# Tuning a helical minibinder against VapC9

The starting design is a 64-residue minibinder that lays two helices against the archaeal ribonuclease VapC9.

Target sequence: MKVLLDTNILMAPEQLGLDVFSELERLGYLEWLVPQPVIEELSWLSEHSKKGRDRRAARVGLGLAARCARIPGYGEADDILETLAVDLGAAVLTSDRELKKRLSRRGITVIYPRQSRYLEIAMQKEY

Starting binder: NEEDVEPINEAEFEENVREAGRAVKEYLEGGGPEAERAEERAVELMKRIHAYLKRERRLARARQ

The predicted pose of the binder on its target:
């Protein structure tokens, strides 16, 4: 099963100690997709973020992105995730509550971090 | 550069999203020149999608 990853999730292993990929594997998601703009943002943060922790987390995030399948993309990462998930047959892993709500309304499978410890699939309405 | 892209309508937007998804899938499944062409097509389509969304957000603000 496919999952789209964003910048914050790729930085989460370093920032929060969350083993994102082990959790994704536990949930049955083995095809990890990273849009090009996410990689570009990680690259920028690794050089320019004002906090050294964030620069390190971005550098770690780039290393994790190298284990993922890069997909082409242009524009805002959130827009790419929201517009392409259905046609790719992909879930979206995000910690953004508003994006989670919009995706859930569209019937897109959402995965989110819970208590900085594990990933959970969002409960969708039965219909 | 995005300002040079003629805005698409809602029906075209939805069609372009489907085509972008197909192009990304072809990119993931292909290799060599086929994957490169699929990538170029995906990026071209996503530029149109981006321009549409940018315009829609601008218009939404103007209504407030």
């Amino acid at each position: 099963m496919k999952v789209l990853l964003d910048t914050n999730i790729l930085m989460a292993p370093e920032q929060l100690g969350l083993d994102v990929f082990s959790e994704l594997e536990r949930l049955g998601y083995l095809e990890w997709l990273v849009p090009q703009p996410v990689i570009e943002e990680l690259s920028w943060l690794s050089e320019h973020s004002k906090k050294g922790r964030d620069r390190r987390a971005a550098r770690v995030g780039l290393g994790l992105a190298a284990r993922c399948a890069r997909i082409p993309g242009y524009g805002e990462a959130d827009d790419i995730l929201e517009t392409l998930a259905v046609d790719l047959g992909a879930a979206v892993l995000t910690s953004d509550r508003e994006l989670k709500k919009r995706l859930s309304r569209r019937g897109i499978t959402v995965i989110y971090p819970r208590q900085s410890r594990y990933l959970e699939i969002a409960m969708q309405k039965e219909y | 550069n995005e300002e040079d892209v003629e805005p698409i309508n809602e029906a075209e937007f939805e069609e372009n999203v489907r085509e972008a998804g197909r192009a990304v899938k072809e990119y993931l499944e292909g290799g060599g020149p086929e994957a490169e062409r699929a990538e170029e097509r995906a990026v071209e389509l996503m530029k149109r999608i981006h321009a549409y969304l940018k315009r829609e957000r601008r218009l939404a603000r103007a209504r407030q």

Every structure and outcome here is a computed prediction, with nothing measured at the bench.

On binder helix 1, V24 and L28 cover a hydrophobic patch formed by target L33, I71 and L88, while Y27 meets target R70 and P72. Helix 2 follows the target's P72 to G75 loop using A42, M46, K47 and H50. Salt bridges join binder E39 to target R70 and binder R57 to target D79.

Each round makes swaps in the best design so far, called the template. Residues are the binder's unless marked as the target's.

## Round 1: R18->I, Y27->W

Should these swaps be adopted, the target is predicted to be held far more weakly, with no reliable bound arrangement. In the template, R18 grazes target D87 and Y27 hydrogen bonds to target R70. Tryptophan is bulkier and lacks the hydroxyl, so it may fit poorly, though either swap could be responsible.

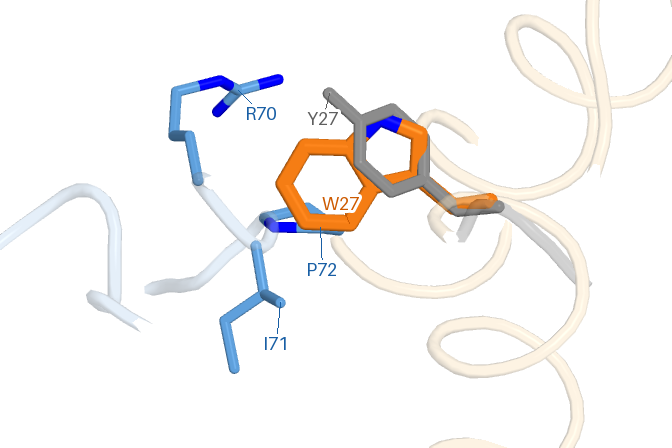
Y27->W overlaid on the template's pose near target R70, I71 and P72, with the old side chain gray, the new one orange and target residues blue. Each close-up shows one of several predicted models, with close polar atoms joined by dashes; some don't hold up in repeat predictions, and the text doesn't count them.

## Round 2: N1->T, V17->A, L28->F, M46->R

With these in place, modelled engagement is far worse than the template's, and no convincing complex forms. M46 normally lies between the target's loop and its L84, a plausibly awkward spot for a charge. Phenylalanine at 28 might also crowd target L33 and I71.

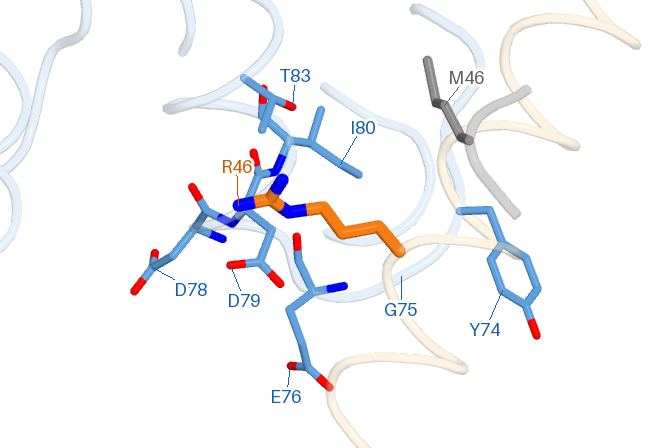
M46->R overlaid on the template's pose near target Y74, D79, I80 and T83.

## Round 3: E15->Q, V17->A

Swap these in and the design is expected to bind about like the template, which stays. Position 15 makes no lasting contact either way. Alanine at 17 only brushes target T83, where valine rested against it, while V24 gains target L84. The valine's bulk appears dispensable.

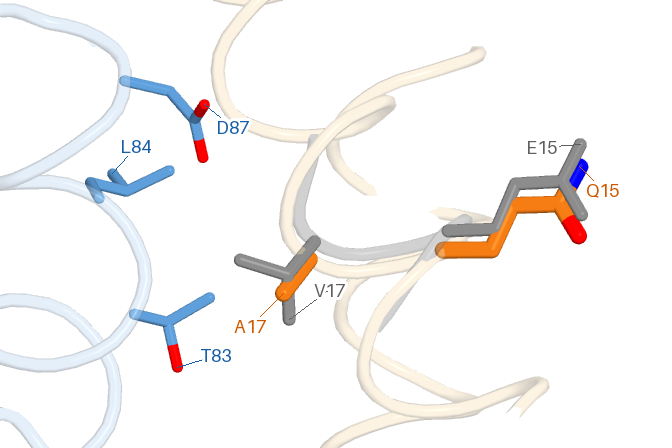
V17->A and E15->Q, with target T83, L84 and D87.

## Round 4: E14->Q, V17->A, K25->R, V43->I

Should the binder carry this set, its predicted affinity rises, making it the new template. R25 keeps lysine's hydrogen bond to the target D87 backbone and adds packing against target L88, despite nearing the positive target K2. I43 settles onto target P72, which valine only skimmed, as M46 leaves that proline. Q14 has no steady contact and A17 only light ones. Improved packing at 25 and 43 is a reasonable guess, but neither swap is isolated.

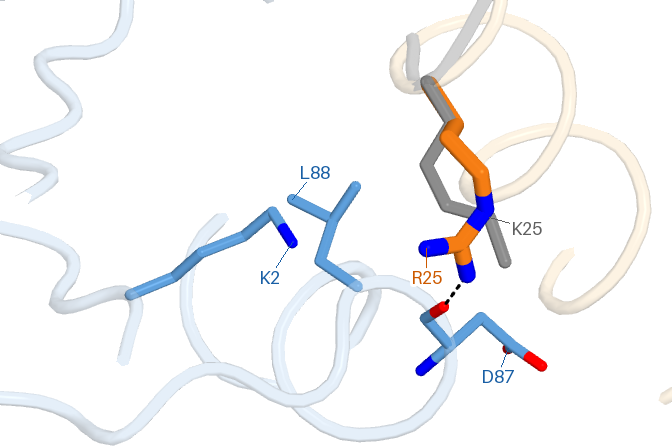
K25->R beside target K2, D87 and L88.

## Round 5: A20->G, V24->E, Y27->H, L28->M

Adopt these and the predicted hold is far weaker, with no dependable placement. V24 sits among target I71, L84 and L88, where burying a carboxylate should be costly. Glycine may also loosen helix 1, and the contacts of Y27 and L28 are put at risk too.

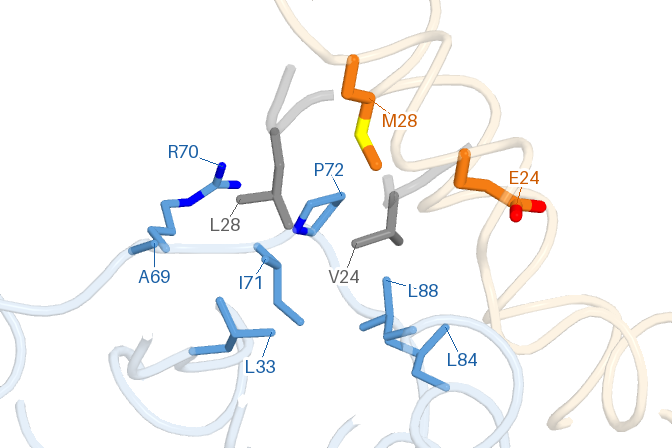
V24->E and L28->M overlaid on the template's pose near target L33, I71, L84 and L88.

## Round 6: G21->A, L53->N

With this pair in place, the target is predicted to be engaged about as well as by the template, so neither is kept. The new methyl at 21 rests on target D87 and L88, while N53 largely gives up leucine's contact with target D79. The effects could be small, or could cancel.

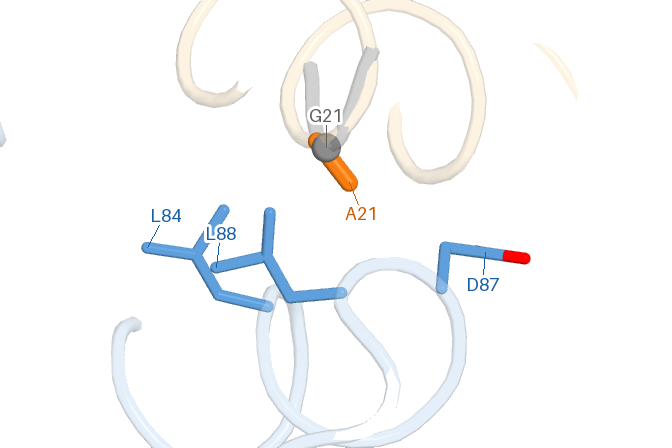
G21->A beside target L84, D87 and L88.

## Round 7: A17->S, R18->N, L28->V, H50->Y

Make these swaps and you get a far weaker predicted binder, with no settled position on the target. In the template, R18 leans on target D87, L28 on target L33 and I71, and H50 on target Y74 and G75. Valine may fall short and tyrosine may be too large, but the causes can't be separated.

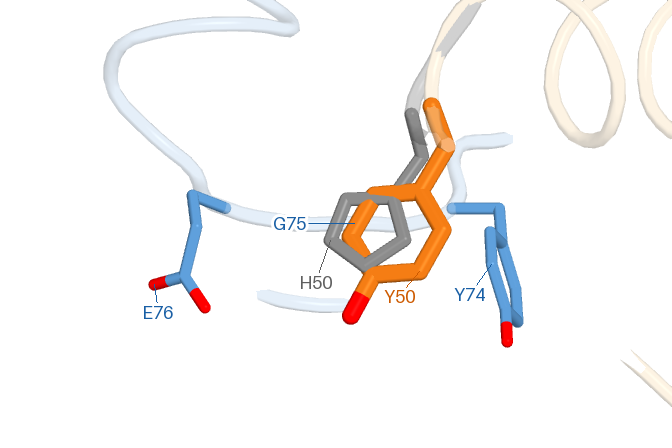
H50->Y overlaid on the template's pose near target Y74, G75 and E76.

## Round 8: G21->A, E39->K

Should the binder carry both, its computed affinity falls. A21 sits as in round 6. K39 still touches target P72, but the salt bridge to target R70 disappears, along with Y27's hydrogen bond to that arginine. Since A21 was tolerated earlier, the charge reversal is the likelier cause.

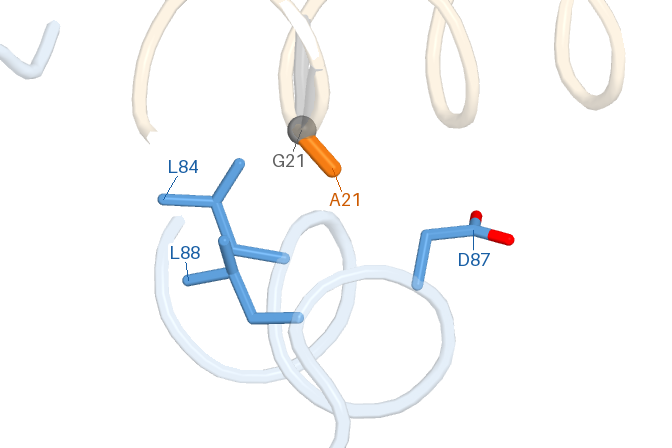
G21->A with target L84, D87 and L88.

## Round 9: R25->Q, E39->I, M46->N, R57->F

If these are adopted, the target is expected to be held far more weakly, and no credible complex emerges. The set removes the charges that pair with target R70 and D79. It also shortens the side chains reaching target L84 and L88, so several losses may add up.

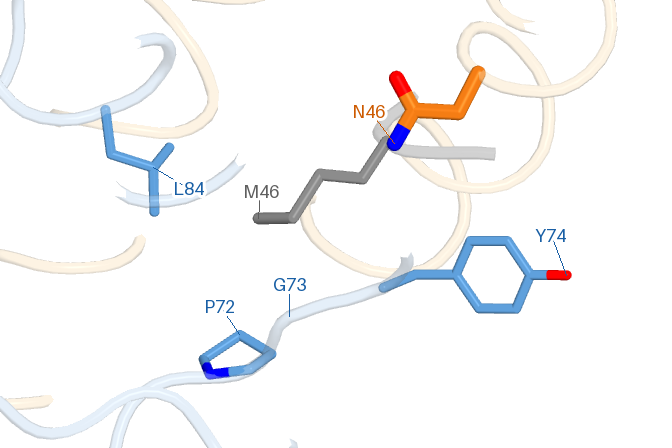
M46->N overlaid on the template's pose near target P72, G73, Y74 and L84.

## Round 10: Y27->D, H50->V

With these in place, predicted engagement is far worse and the docking is uncertain. Both swaps remove rings from the target's loop: Y27 from target P72, and H50 from target Y74 and G75. Aspartate might look attractive near target R70, but it probably can't replace tyrosine's reach and flat surface.

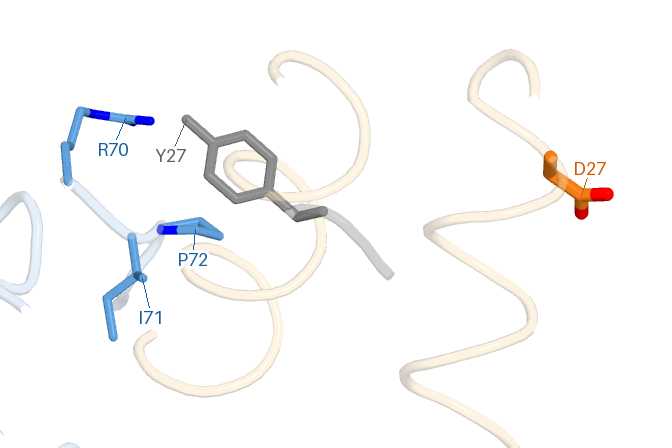
Y27->D overlaid on the template's pose near target R70, I71 and P72.

## Round 11: A17->L, R25->Y

Swap in this pair and the binder ends up far weaker in the prediction, lacking a clear binding mode. Position 17 accepts alanine or valine, but leucine may crowd target T83. A rigid tyrosine may also struggle to reach the target D87 backbone as lysine and arginine do.

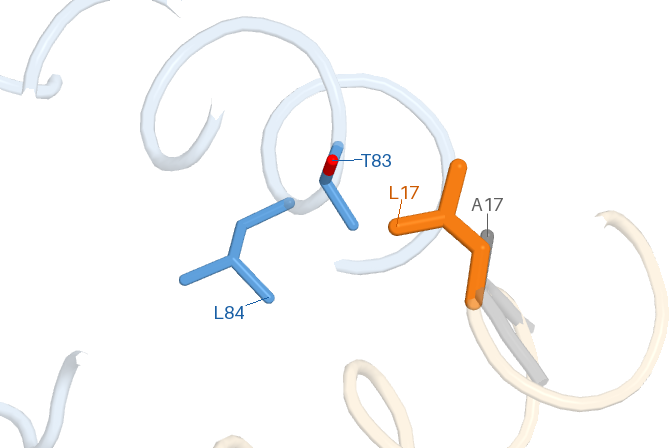
A17->L overlaid on the template's pose near target T83 and L84.

## Round 12: A51->V, L53->N

Should the binder carry these, its expected affinity rises, and this becomes the template. Position 51 has no steady target contact before or after, and N53 loosens the contact with target D79, so the contacts don't explain the gain. L53->N brought no net benefit alongside G21->A, which suggests that the accompanying swap matters.

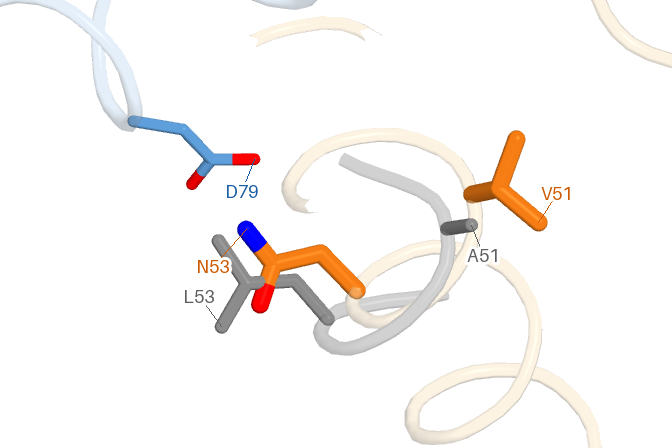
L53->N and A51->V, with target D79.

## Round 13: Y27->F, L28->W, I43->V, I49->H

Adopt this set and the modelled hold is far weaker. F27 stays against target P72 but loses the hydrogen bond that Y27 now makes to the target R70 backbone. W28 trades target I71 for target K2 and A69, suggesting it is too big for leucine's spot. V43 shifts from target P72 to Y74, and H49 drops a faint contact with target T83. The new contacts apparently don't repay the losses.

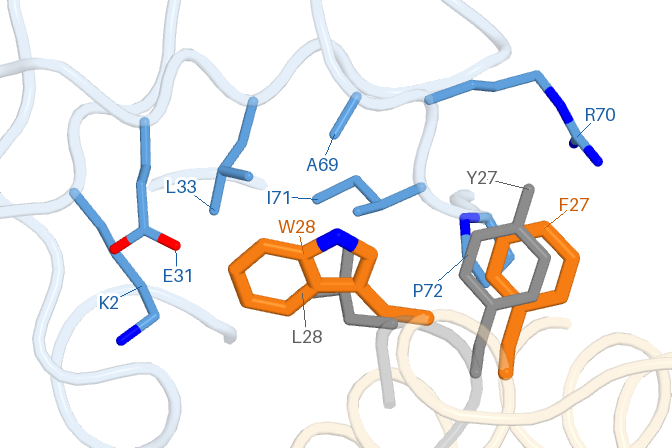
L28->W and Y27->F among target K2, L33, A69, R70, I71 and P72.

## Round 14: E39->K, E56->M

With both in place, computed engagement is far worse, leaving no trustworthy pose. In this template E39 touches target P72 without a steady salt bridge, and E56 has no regular partner. Lysine could still be repelled by nearby target R70, consistent with round 8, though E56->M may contribute.

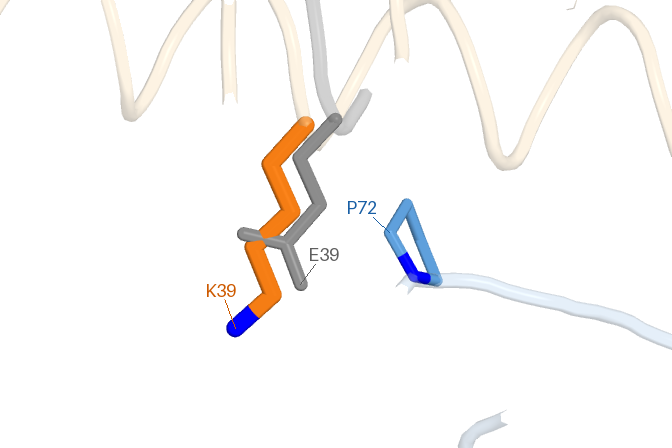
E39->K beside target P72.

## Round 15: L28->N, E39->R

Swap these in and the result is a far weaker predicted binder that can't be placed with confidence. Asparagine puts a polar amide where leucine covered target L33 and I71, and arginine again makes position 39 positive. Either could do the damage.

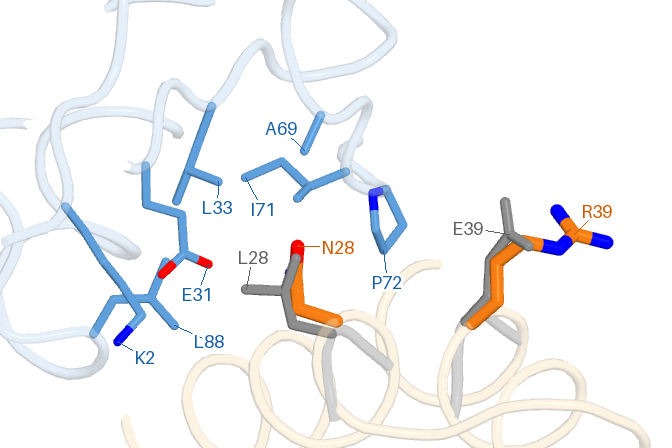
L28->N and E39->R overlaid on the template's pose near target L33, I71 and P72.

## Round 16: M46->Q, R57->V

Should the binder carry this pair, its predicted affinity falls steeply. Q46 gains a hydrogen bond to the target Y74 backbone but loses methionine's contact with target L84. V57 gives up the salt bridge to target D79, so hydrophobic and electrostatic losses may both count.

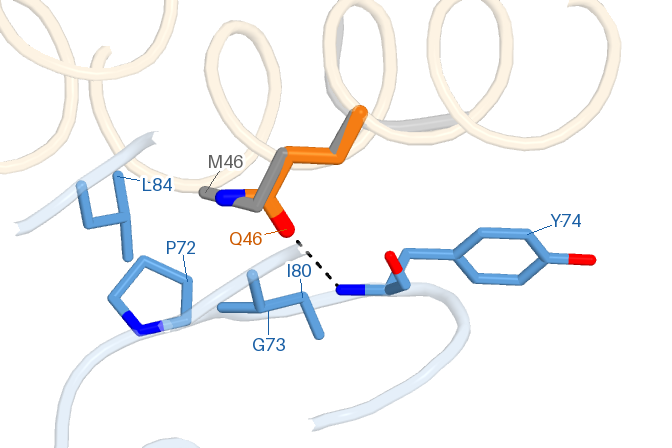
M46->Q among target G73, Y74, I80 and L84.

## Round 17: M46->Q, V51->A

Should these be adopted, the target is again predicted to be held far more weakly, this time with R57 retained. Q46 makes the same hydrogen bond and reaches target I80, yet still loses target L84, while Y27 slips off target I71. That points to a need for nonpolar packing at 46, although undoing V51, which has no steady target contact, may cost something too.

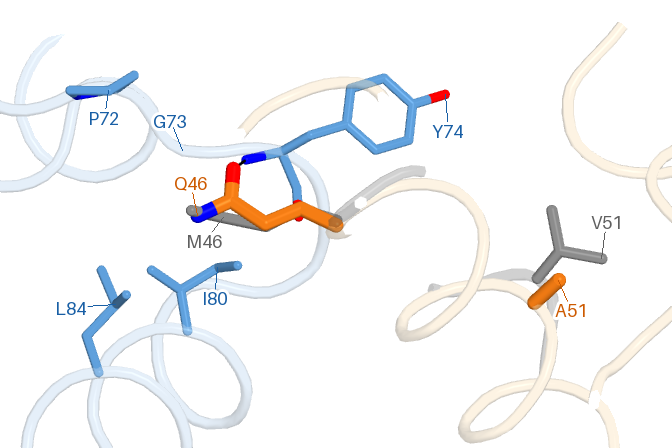
M46->Q and V51->A, with target G73, Y74, I80 and L84.

## Round 18: V24->I, L28->F, M46->Q, K47->Q

With these in place, modelled engagement is far worse and no definite complex appears. Larger residues at 24 and 28 may overfill the patch around target I71. The set also includes the already suspect Q46 and replaces the lysine lying against target Y74.

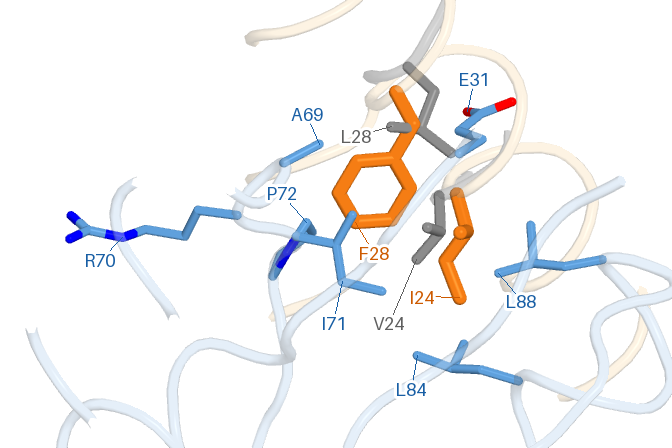
L28->F and V24->I overlaid on the template's pose near target I71, L84 and L88.

## Round 19: G21->A, E39->S

Swap in these two and predicted binding is about the same, so the template stays. A21 rests on target D87, and R25 gains a hydrogen bond to the target L88 backbone while approaching target K2. S39 keeps the contact with target P72, suggesting that avoiding a positive charge here matters more than keeping a negative one.

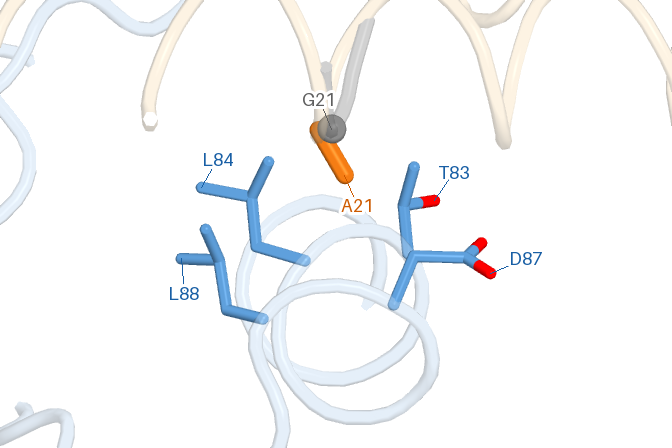
G21->A beside target T83, L84, D87 and L88.

## The resulting design

The best design comes from round 12 and is predicted to bind better than the start. It carries E14->Q, V17->A, K25->R, V43->I, A51->V and L53->N.

Final binder: NEEDVEPINEAEFQENAREAGRAVREYLEGGGPEAERAEERAIELMKRIHVYNKRERRLARARQ

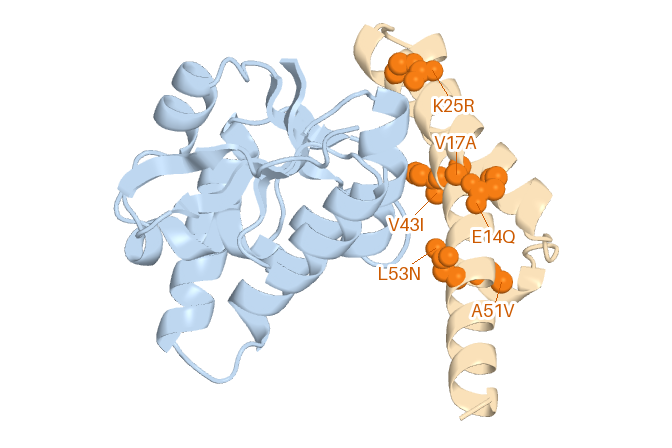
The whole final complex, with the target pale blue, the binder pale orange and side chains that differ from the start as orange spheres.

## What VapC9 wants from a binder

Because the swaps come in groups, preferences at single positions are inferences. On helix 1, the predictions favor modest aliphatic side chains, V24 and L28, over target L33, I71, L84 and L88. They also favor a tyrosine at 27 that covers target P72 and hydrogen bonds to target R70, a long donor such as arginine at 25 for the target D87 backbone, and a small residue at 17.

On helix 2, they favor A42 and I43 against target P72, methionine at 46 spanning the target's loop and L84, K47 and H50 along target Y74, and R57 paired with target D79. V51 with N53 is favored too, for reasons the contacts leave open.

The predictions argue against a positive charge at 39, polar or charged replacements at 24, 28 and 46, bulky aromatics at 28, and giving up the tyrosine at 27.